# Minibinder design against TabA

The target is TabA, a toxin-antitoxin biofilm protein from Anaerotruncus colihominis, and the sequence used may represent one domain of it. The site is a surface of strands and neighbouring loops, with a little helix, that mixes charged, polar and hydrophobic side chains.

Target sequence: MIFDSIANLEKYREKIACVDGILAFVGRADQLKTGRYDFDGGFVLVQEGVTRPPEQAQFEAHDIYADLQLLCRGGERVEWADRAVLSESVPYDADKDIAFFHGSGVAFDLRPGMFYAVFPHDAHKPSCHVGGERPVTYRKLVFKFKV

Starting binder, 72 residues: MSEKMIEFLRTVLTEEQAEKVLEKSKDVEFPDELHNSSEIRSFVNFIGAAVGAELPPSYQELYQRLEEFLAQ

Predicted starting complex, target first:
């Protein structure tokens, strides 16, 4: 798992093959309509949303795509765990490229200009309340690329 | 908000709850279609935040119901 400032994204070219494709969107992040956009190496989901209670959330992981999630506005708490130590709650769905898990992990707070990247072994629980209870509206880019 | 998403709200919420969601949806831009799990989750989270403690199904159950609804 990677957690860093977007200003440091170029340092990860050996682990993230589509860095140039991602960087092309970063400068336009606040101006794009929500939806899906394709680029060389993957696609990006431009989304706005609201945080959720952590007790209502499950961990998830993907087998085909890695995620790079860049926060543009607002904030969210994310949890991470090695998926091997979690209990599967929803089996992998190949059409959706997702499985869900119960368990505990390490929490971190995603703020504007920060990103995290998760690979197939990384389970993540995104979009939780920062500080536990208050809904926060956010805008983020969810980059998906094959691994 | 698309007509299909509004229709979904009416299948899972009371009329009063659906009106709350629609009013609050003016503050959030949703895409015209929900295709990826991340987009579906974002919409479910929004429903939960708008309705609050009155939401009968869990977020995960609501997620699964929305997936099924969109596949029709």
């Amino acid at each position: 798992m990677i957690f860093d400032s977007i200003a440091n994204l170029e340092k990860y070219r050996e682990k993230i093959a589509c860095v140039d494709g991602i960087l092309a969107f970063v400068g336009r992040a606040d101006q794009l309509k929500t939806g899906r956009y394709d680029f060389d190496g993957g696609f990006v989901l431009v989304q706005e949303g609201v945080t959720r209670p952590p007790e209502q959330a499950q961990f998830e992981a993907h087998d085909i795509y890695a995620d790079l999630q860049l926060l543009c506005r607002g904030g969210e708490r994310v949890e991470w765990a090695d998926r091997a130590v979690l209990s599967e709650s929803v089996p992998y769905d190949a059409d959706k490229d997702i499985a869900f898990f119960h368990g505990s992990g390490v929490a971190f707070d995603l703020r504007p200009g920060m990103f995290y990247a998760v690979f197939p072994h990384d389970a993540h629980k995104p979009s939780c309340h920062v500080g536990g209870e208050r809904p926060v509206t956010y805008r983020k880019l969810v980059f998906k690329f094959k691994v | 908000m698309s007509e299909k998403m509004i229709e979904f709200l009416r299948t899972v919420l009371t009329e009063e709850q659906a009106e709350k969601v629609l009013e609050k949806s003016k503050d959030v831009e949703f895409p015209d279609e929900l295709h990826n799990s991340s987009e579906i989750r974002s919409f479910v989270n929004f429903i939960g935040a708008a309705v609050g403690a009155e939401l009968p199904p869990s977020y995960q159950e609501l997620y699964q119901r929305l997936e099924e609804f969109l596949a029709q």

The binder initially meets this surface with a loop and its third and fourth helices. The loop lies by the target's Thr34 and Glu48, helix 3 runs past the target's Leu45, Gln47, Val50 and Arg52, and helix 4 reaches the target's Gln56 and Phe100.

All structures here are computed predictions, and the outcomes come from evaluating their interfaces, with nothing measured. Each design makes one or two replacements in the binder, beginning from the best design so far.

## 1. Ser37Glu/Arg41Val

Ser37Glu/Arg41Val ranks far worse than the start, and the binder has no reliable predicted placement. In helix 3, Ser37 only grazes the target's Ile98, while Arg41 forms a salt bridge with the target's Glu60. Valine cannot make that bridge, and the new glutamate adds negative charge nearby. Either could be responsible.

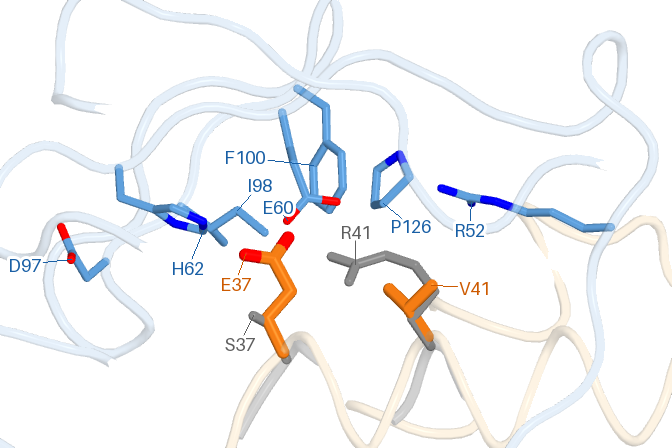
Ser37Glu/Arg41Val laid onto the earlier pose, with old side chains gray, new ones orange and target residues, including Arg52, Glu60 and Ile98, blue. Here and below, any dashes link polar atoms that lie close in one sampled model; a bond that most other predictions lack is treated as absent in the text.

## 2. Ser38Phe/Arg41Gln

The predicted effect of Ser38Phe/Arg41Gln is strongly negative, with no dependable pose. Ser38 in helix 3 hydrogen-bonds to the target's Gln47, and phenylalanine trades its hydroxyl for a bulky ring. Glutamine at 41 is polar but has no charge to pair with the target's Glu60. The two likely costs cannot be separated.

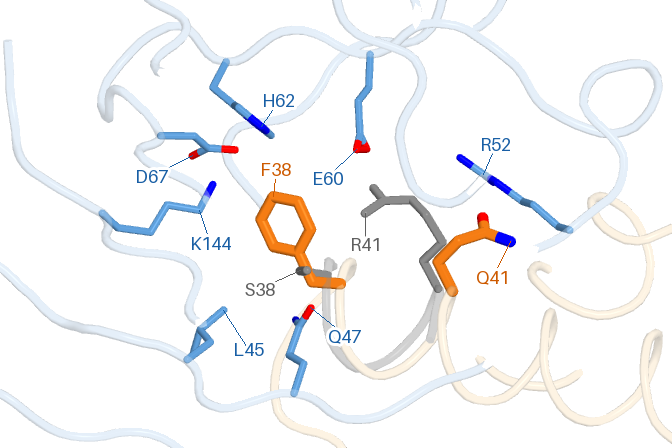
Ser38Phe/Arg41Gln with the target's Leu45, Gln47, Arg52 and Glu60.

## 3. Asn45Gln/Gln64Asn

With Asn45Gln/Gln64Asn the design ranks much worse, and its position on the target becomes uncertain. Asn45 in helix 3 rests against the target's Arg52, whereas Gln64 in helix 4 hardly reaches the target's Val90. Both replacements keep the amide and change only its reach. The closer contact makes position 45 the likelier cause, though this is an inference.

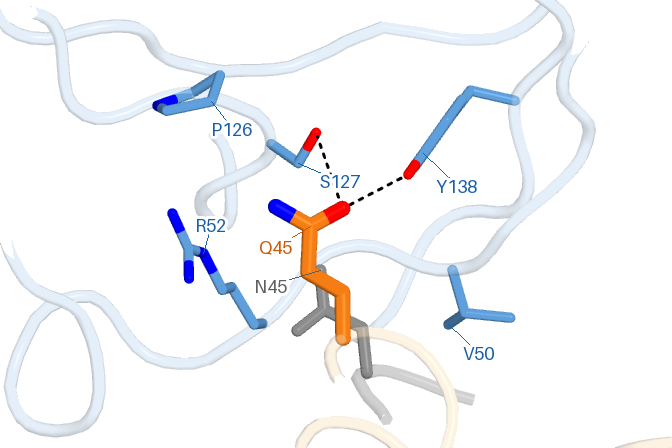
Asn45Gln with the target's Val50, Arg52 and Tyr138.

## 4. Gln64Asp

Gln64Asp leaves the ranking about unchanged and is not kept. The faint contact with the target's Val90 disappears. Elsewhere, the binder's Glu67 meets the target's Lys96, while the binder's Phe30 and Gln60 lose contacts with the target's Thr34 and Phe100, respectively. Position 64 seems peripheral, and its tolerance of a shorter side chain adds to the suspicion on Asn45Gln.

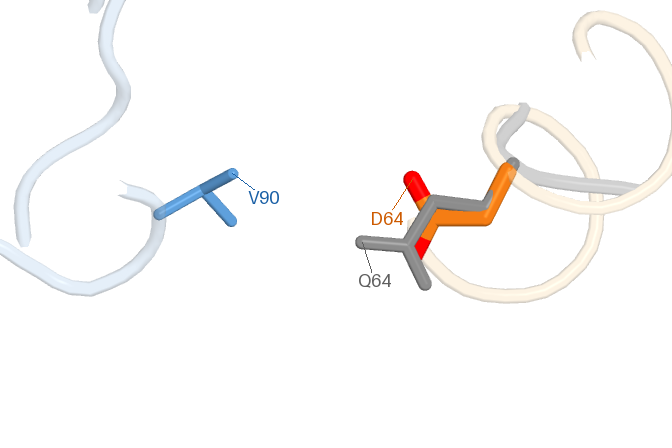
Gln64Asp with the target's Val90.

## 5. Asn36Arg/Glu39Tyr

Asn36Arg/Glu39Tyr ranks far below the start and yields no trustworthy pose. Asn36, in the loop, and Glu39, in helix 3, both lie against the target's Leu45. Two larger side chains may crowd that spot, and the added positive charge may sit poorly near the target's Arg36.

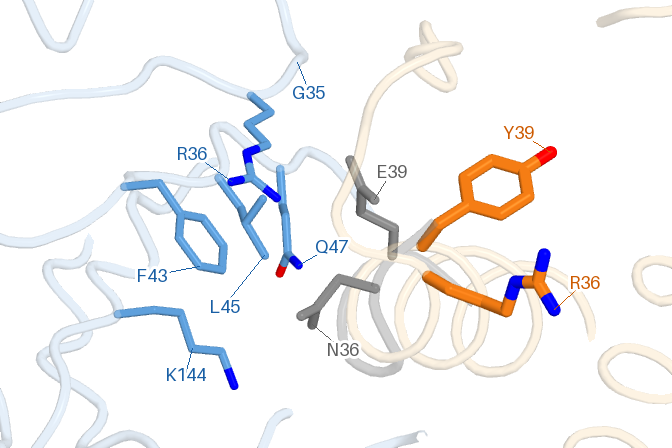
Asn36Arg/Glu39Tyr with the target's Arg36, Phe43 and Leu45.

## 6. Glu29Arg

For Glu29Arg the predicted effect is negative, and the binder cannot be placed with confidence. Glu29 in the loop touches the target's Lys33 and Thr34, and hydrogen-bonds to the backbone of that threonine. Arginine would remove the like-charge pairing with the target's Glu48, but it cannot accept that hydrogen bond and could repel the lysine. Those costs apparently matter more.

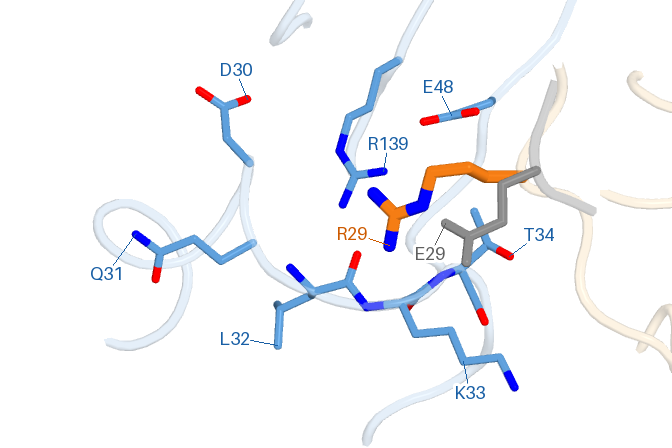
Glu29Arg laid onto the earlier pose, with the target's Lys33, Thr34 and Glu48.

## 7. Asn36Tyr/Gln60Met

Asn36Tyr/Gln60Met ranks better and becomes the best design so far. Where Asn36 touched the target's Leu45, tyrosine meets the target's Phe43 and Tyr65, aromatic partners for its ring. Met60 in helix 4 keeps glutamine's contacts with the target's Gln58 and Phe100, offering the latter a more hydrophobic surface.

The pose also shifts. The binder's Lys24 forms a salt bridge with the target's Glu48, and the binder's Val28 and Phe30 take over from Glu29 in lying against the target's Thr34. The gain belongs to the pair, since neither replacement is tried alone.

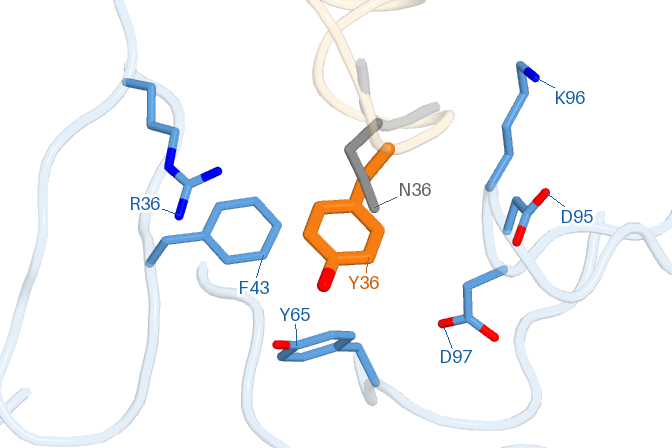
Asn36Tyr, with the old binder laid onto the new pose, beside the target's Arg36, Phe43 and Tyr65.

## 8. Gly52Phe

Gly52Phe ranks worse than the best design so far. This loop glycine only brushes the target's Val50, while phenylalanine lies against the target's Val50, Pro135 and Thr137. The binder's Glu29 also gains a salt bridge to the target's Lys33, as Lys24 loses its own to the target's Glu48. The contacts do not clearly explain the decline, although the loop may need glycine's backbone freedom.

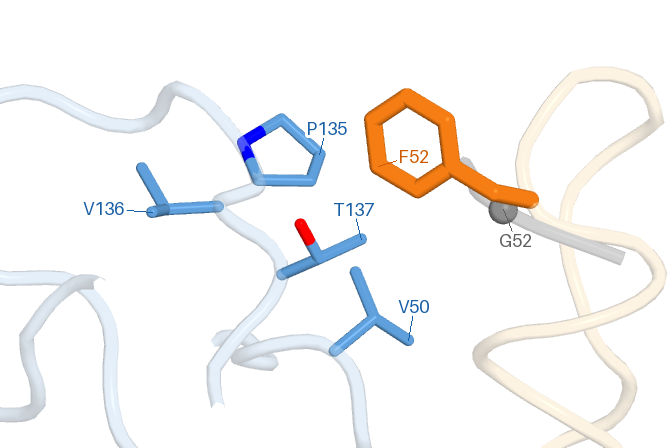
Gly52Phe with the target's Val50, Pro135 and Thr137.

## 9. Arg41Lys

Arg41Lys has an essentially neutral predicted effect, and arginine stays. Lysine preserves the salt bridge to the target's Glu60, while the binder's Asn45 switches its hydrogen bond from the target's Tyr138 to the target's Arg52. Taken with the paired designs carrying valine or glutamine, this suggests that positive charge matters at 41 more than the exact side chain.

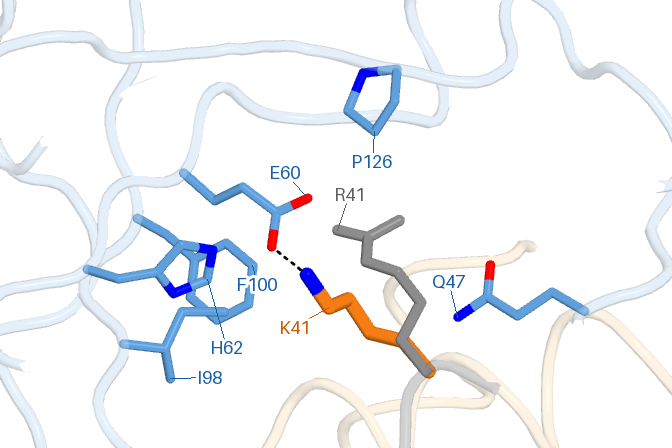
Arg41Lys with the target's Gln47, Glu60 and His62.

## 10. Tyr63Val

Tyr63Val drops the ranking sharply and leaves the pose unresolved. Tyr63 in helix 4 leans on the target's Phe100. Valine is hydrophobic, but probably too short to replace that ring-to-ring contact, and its branching near the backbone is less suited to a helix.

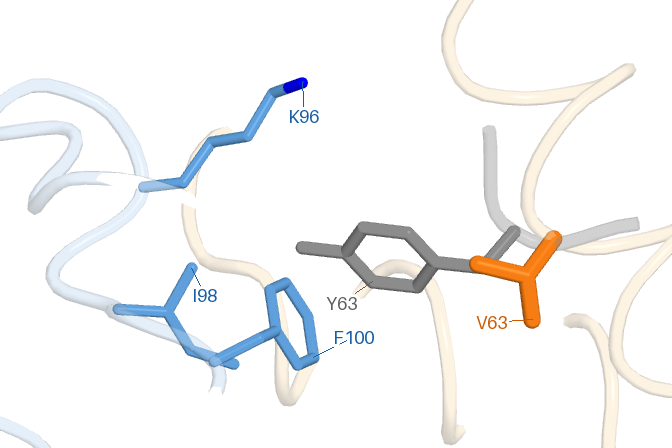
Tyr63Val with the target's Lys96, Ile98 and Phe100.

## 11. Ile40Val/Glu67Lys

The design with Ile40Val/Glu67Lys ranks far worse, with no convincing placement. Ile40 in helix 3 and Glu67 in helix 4 both contact the target's Lys96, the glutamate through a salt bridge. Lysine at 67 could attract the target's Asp93, but it would turn that bridge into repulsion, while valine trims the hydrophobic contact. Their separate shares are unknown.

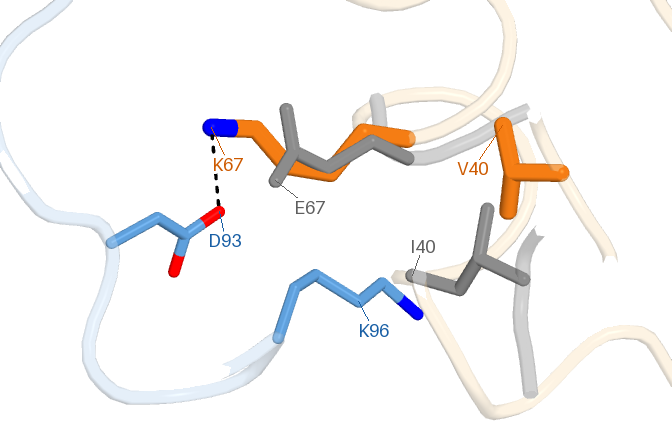
Ile40Val/Glu67Lys with the target's Asp93 and Lys96.

## 12. His35Lys/Gly48Met

His35Lys/Gly48Met ranks about level with the best design so far and is not carried forward. His35 in the loop hydrogen-bonds to the backbone of the target's Asp95, whereas lysine only skims the target's Lys96. In helix 3, Gly48 is in marginal contact with the target's Val50, and methionine is equally marginal at the target's Gln56. The pose shifts and the loop exchanges contacts, with no evident net benefit.

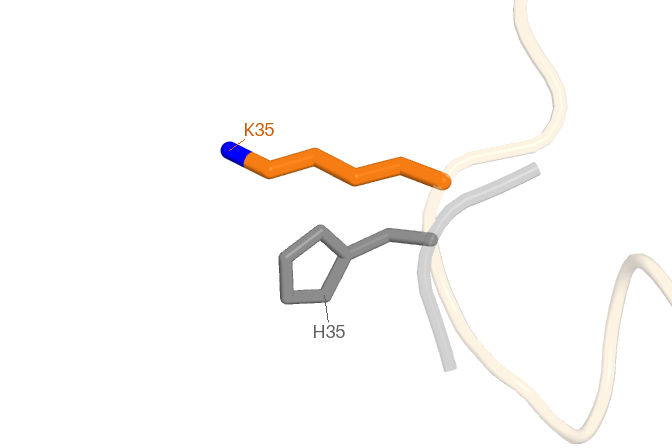
His35Lys, with the old binder laid onto the new pose and no target residue close enough to be drawn.

## 13. Gly48Leu

The predicted effect of Gly48Leu is heavily negative, and no reliable pose emerges. Glycine's slight contact with the target's Val50 offers little explanation. Size alone is an unlikely answer, because methionine is tolerated alongside His35Lys. Branched leucine may be harder to accommodate than that flexible chain.

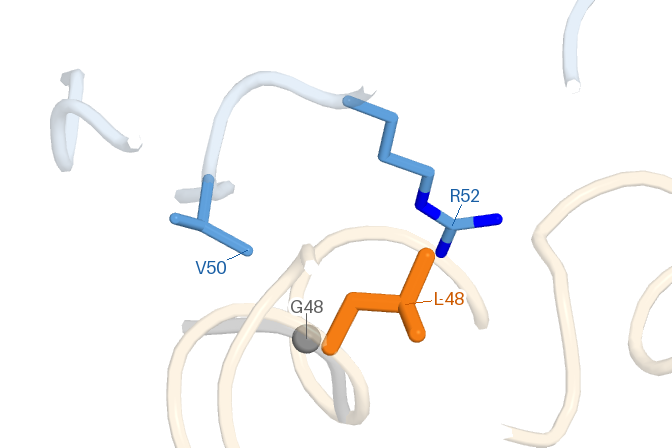
Gly48Leu laid onto the earlier pose, with the target's Val50 and Arg52.

## 14. Asp27Pro

Asp27Pro ranks better and is carried forward with Asn36Tyr/Gln60Met. This loop position hardly meets the target, brushing its Lys33 before and its Glu48 afterwards. The pose shifts, however, and the binder's Glu29 again lies against the target's Thr34 and makes a backbone hydrogen bond to the target's Glu48. The binder's Lys24 loses its salt bridge, and its Val28 and Phe30 leave the threonine. Proline restricts the backbone, so it may help by setting the loop's shape.

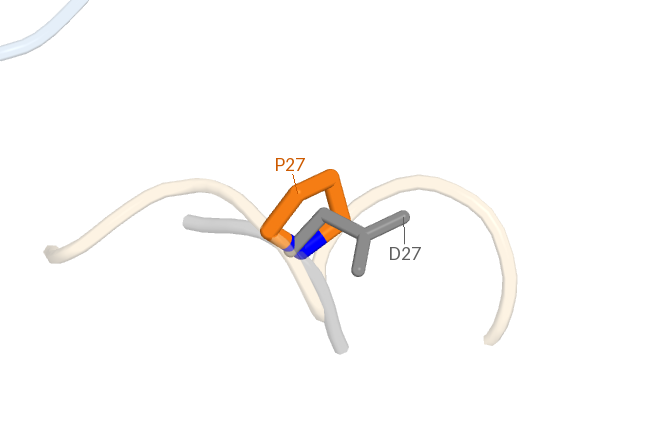
Asp27Pro, with the old binder laid onto the new pose and no target residue near enough to be drawn.

## 15. Tyr59Ile

Tyr59Ile ranks much worse than the best design so far. Tyr59 in helix 4 spans the target's Arg52, Pro53 and Gln56, and its backbone hydrogen-bonds to that glutamine. Isoleucine retains only a faint contact with the same glutamine, and the binder's Ala49 loses touch with the target's Val50. A broad aromatic face suits arginine and proline, and a compact aliphatic chain apparently cannot substitute.

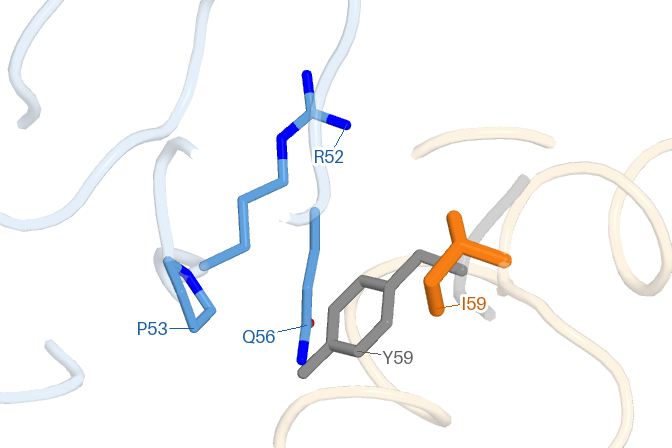
Tyr59Ile with the target's Arg52, Pro53 and Gln56.

## 16. Ser38Thr/Phe46Leu

Ser38Thr/Phe46Leu has a strongly positive predicted effect, and both replacements are kept. Threonine retains serine's hydrogen bond to the target's Gln47, adding a backbone hydrogen bond and closer packing there. Leu46, also in helix 3, largely gives up phenylalanine's contact with the target's Val50, and the binder's Ala49 leaves that valine too. In the loop, Val28 reaches the target's Gly49 and Glu29 gains a hydrogen bond to the side chain of the target's Thr34.

Threonine's hydroxyl and extra methyl offer the more visible explanation, but the smaller leucine may also let the helix settle. Neither can be credited alone.

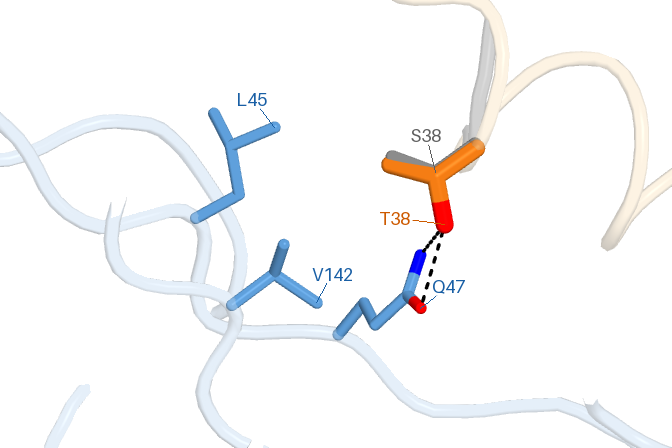
Ser38Thr with the target's Leu45, Gln47 and Val142.

## 17. Glu29Asp/Tyr63Met

Glu29Asp/Tyr63Met ranks worse, so the best design so far stands. Aspartate keeps the hydrogen bonds to the target's Thr34 and Glu48, and methionine still touches the target's Phe100, though the binder's Val28 loses the target's Gly49. With so much preserved, the cause is unclear. Losing the ring at 63 would fit the Tyr63Val result, but the shorter acid may also contribute.

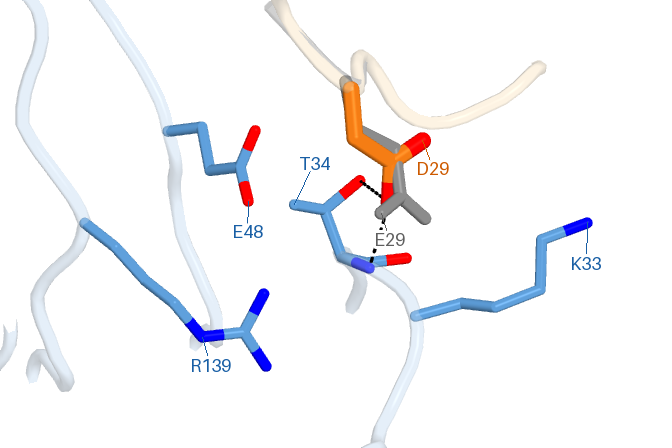
Glu29Asp with the target's Lys33, Thr34 and Glu48.

## 18. Val28Phe/Asn45Ile

With Val28Phe/Asn45Ile the predicted effect is severely negative, and the placement becomes unreliable. Val28 fits against the target's Glu48 and Gly49, where a ring may be too bulky. Asn45 now hydrogen-bonds to the backbone of the target's Val50 and contacts the target's Arg52. Isoleucine's side chain cannot make that bond. Together with the glutamine design, this hints that asparagine's length and polarity both matter, though neither design isolates position 45.

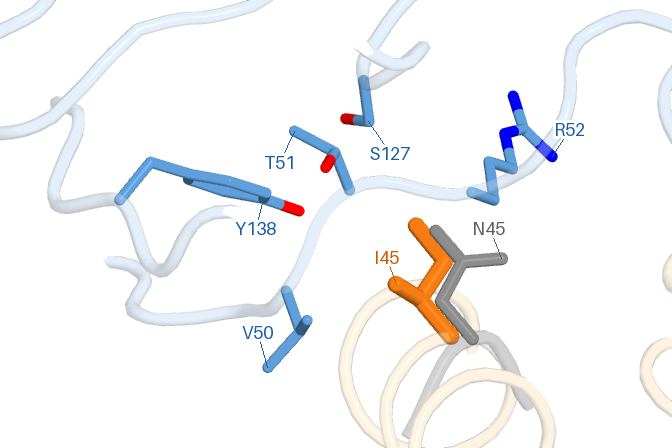
Asn45Ile with the target's Val50, Arg52 and Tyr138.

## The final design

Design 16 is the best overall, carrying Asp27Pro/Asn36Tyr/Ser38Thr/Phe46Leu/Gln60Met. It ranks far better than the start, and its interface is predicted with confidence.

Final sequence: MSEKMIEFLRTVLTEEQAEKVLEKSKPVEFPDELHYSTEIRSFVNLIGAAVGAELPPSYMELYQRLEEFLAQ

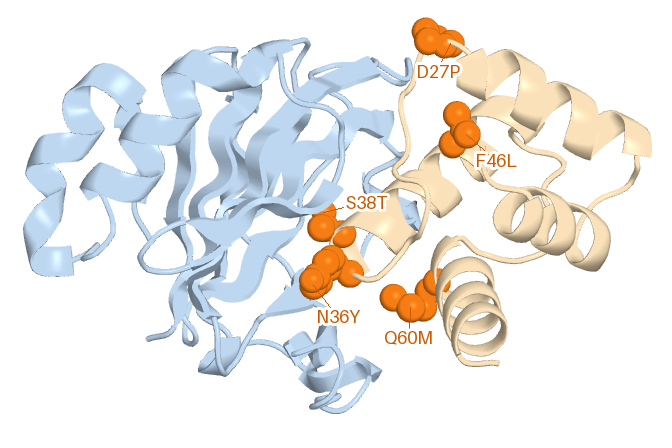
The whole final complex, with the target pale blue, the binder pale orange and side chains that differ from the start as orange spheres.

## What the predictions favor

Along helix 3, the predictions favor precise polar contacts: threonine at 38 for the target's Gln47, arginine or lysine at 41 for its Glu60, and asparagine at 45 for the backbone of its Val50. The binder's Ser42 adds a hydrogen bond to the backbone of the target's Glu48. Leucine at 46 accompanies Thr38 in the large gain.

In helix 4, they favor keeping both tyrosines, with 59 over the target's Arg52, Pro53 and Gln56, and 63 against its Phe100. These are the clearest side-chain requirements, because a single replacement at either ranks far worse. Methionine at 60 also meets the target's Phe100.

In the loop, they favor proline at 27, compact valine at 28 and glutamate at 29 to hydrogen-bond with the target's Thr34. Tyrosine at 36, introduced together with Met60, ends up against the target's Arg36, Phe43 and Leu45.

The predictions argue directly against short aliphatic side chains at 59 or 63, arginine at 29, leucine at 48 and phenylalanine at 52. On the weaker evidence of paired replacements, they also discourage removing the charge at 41, reversing it at 67, replacing Asn45, placing arginine at 36, or putting rings at 28, 38 or 39.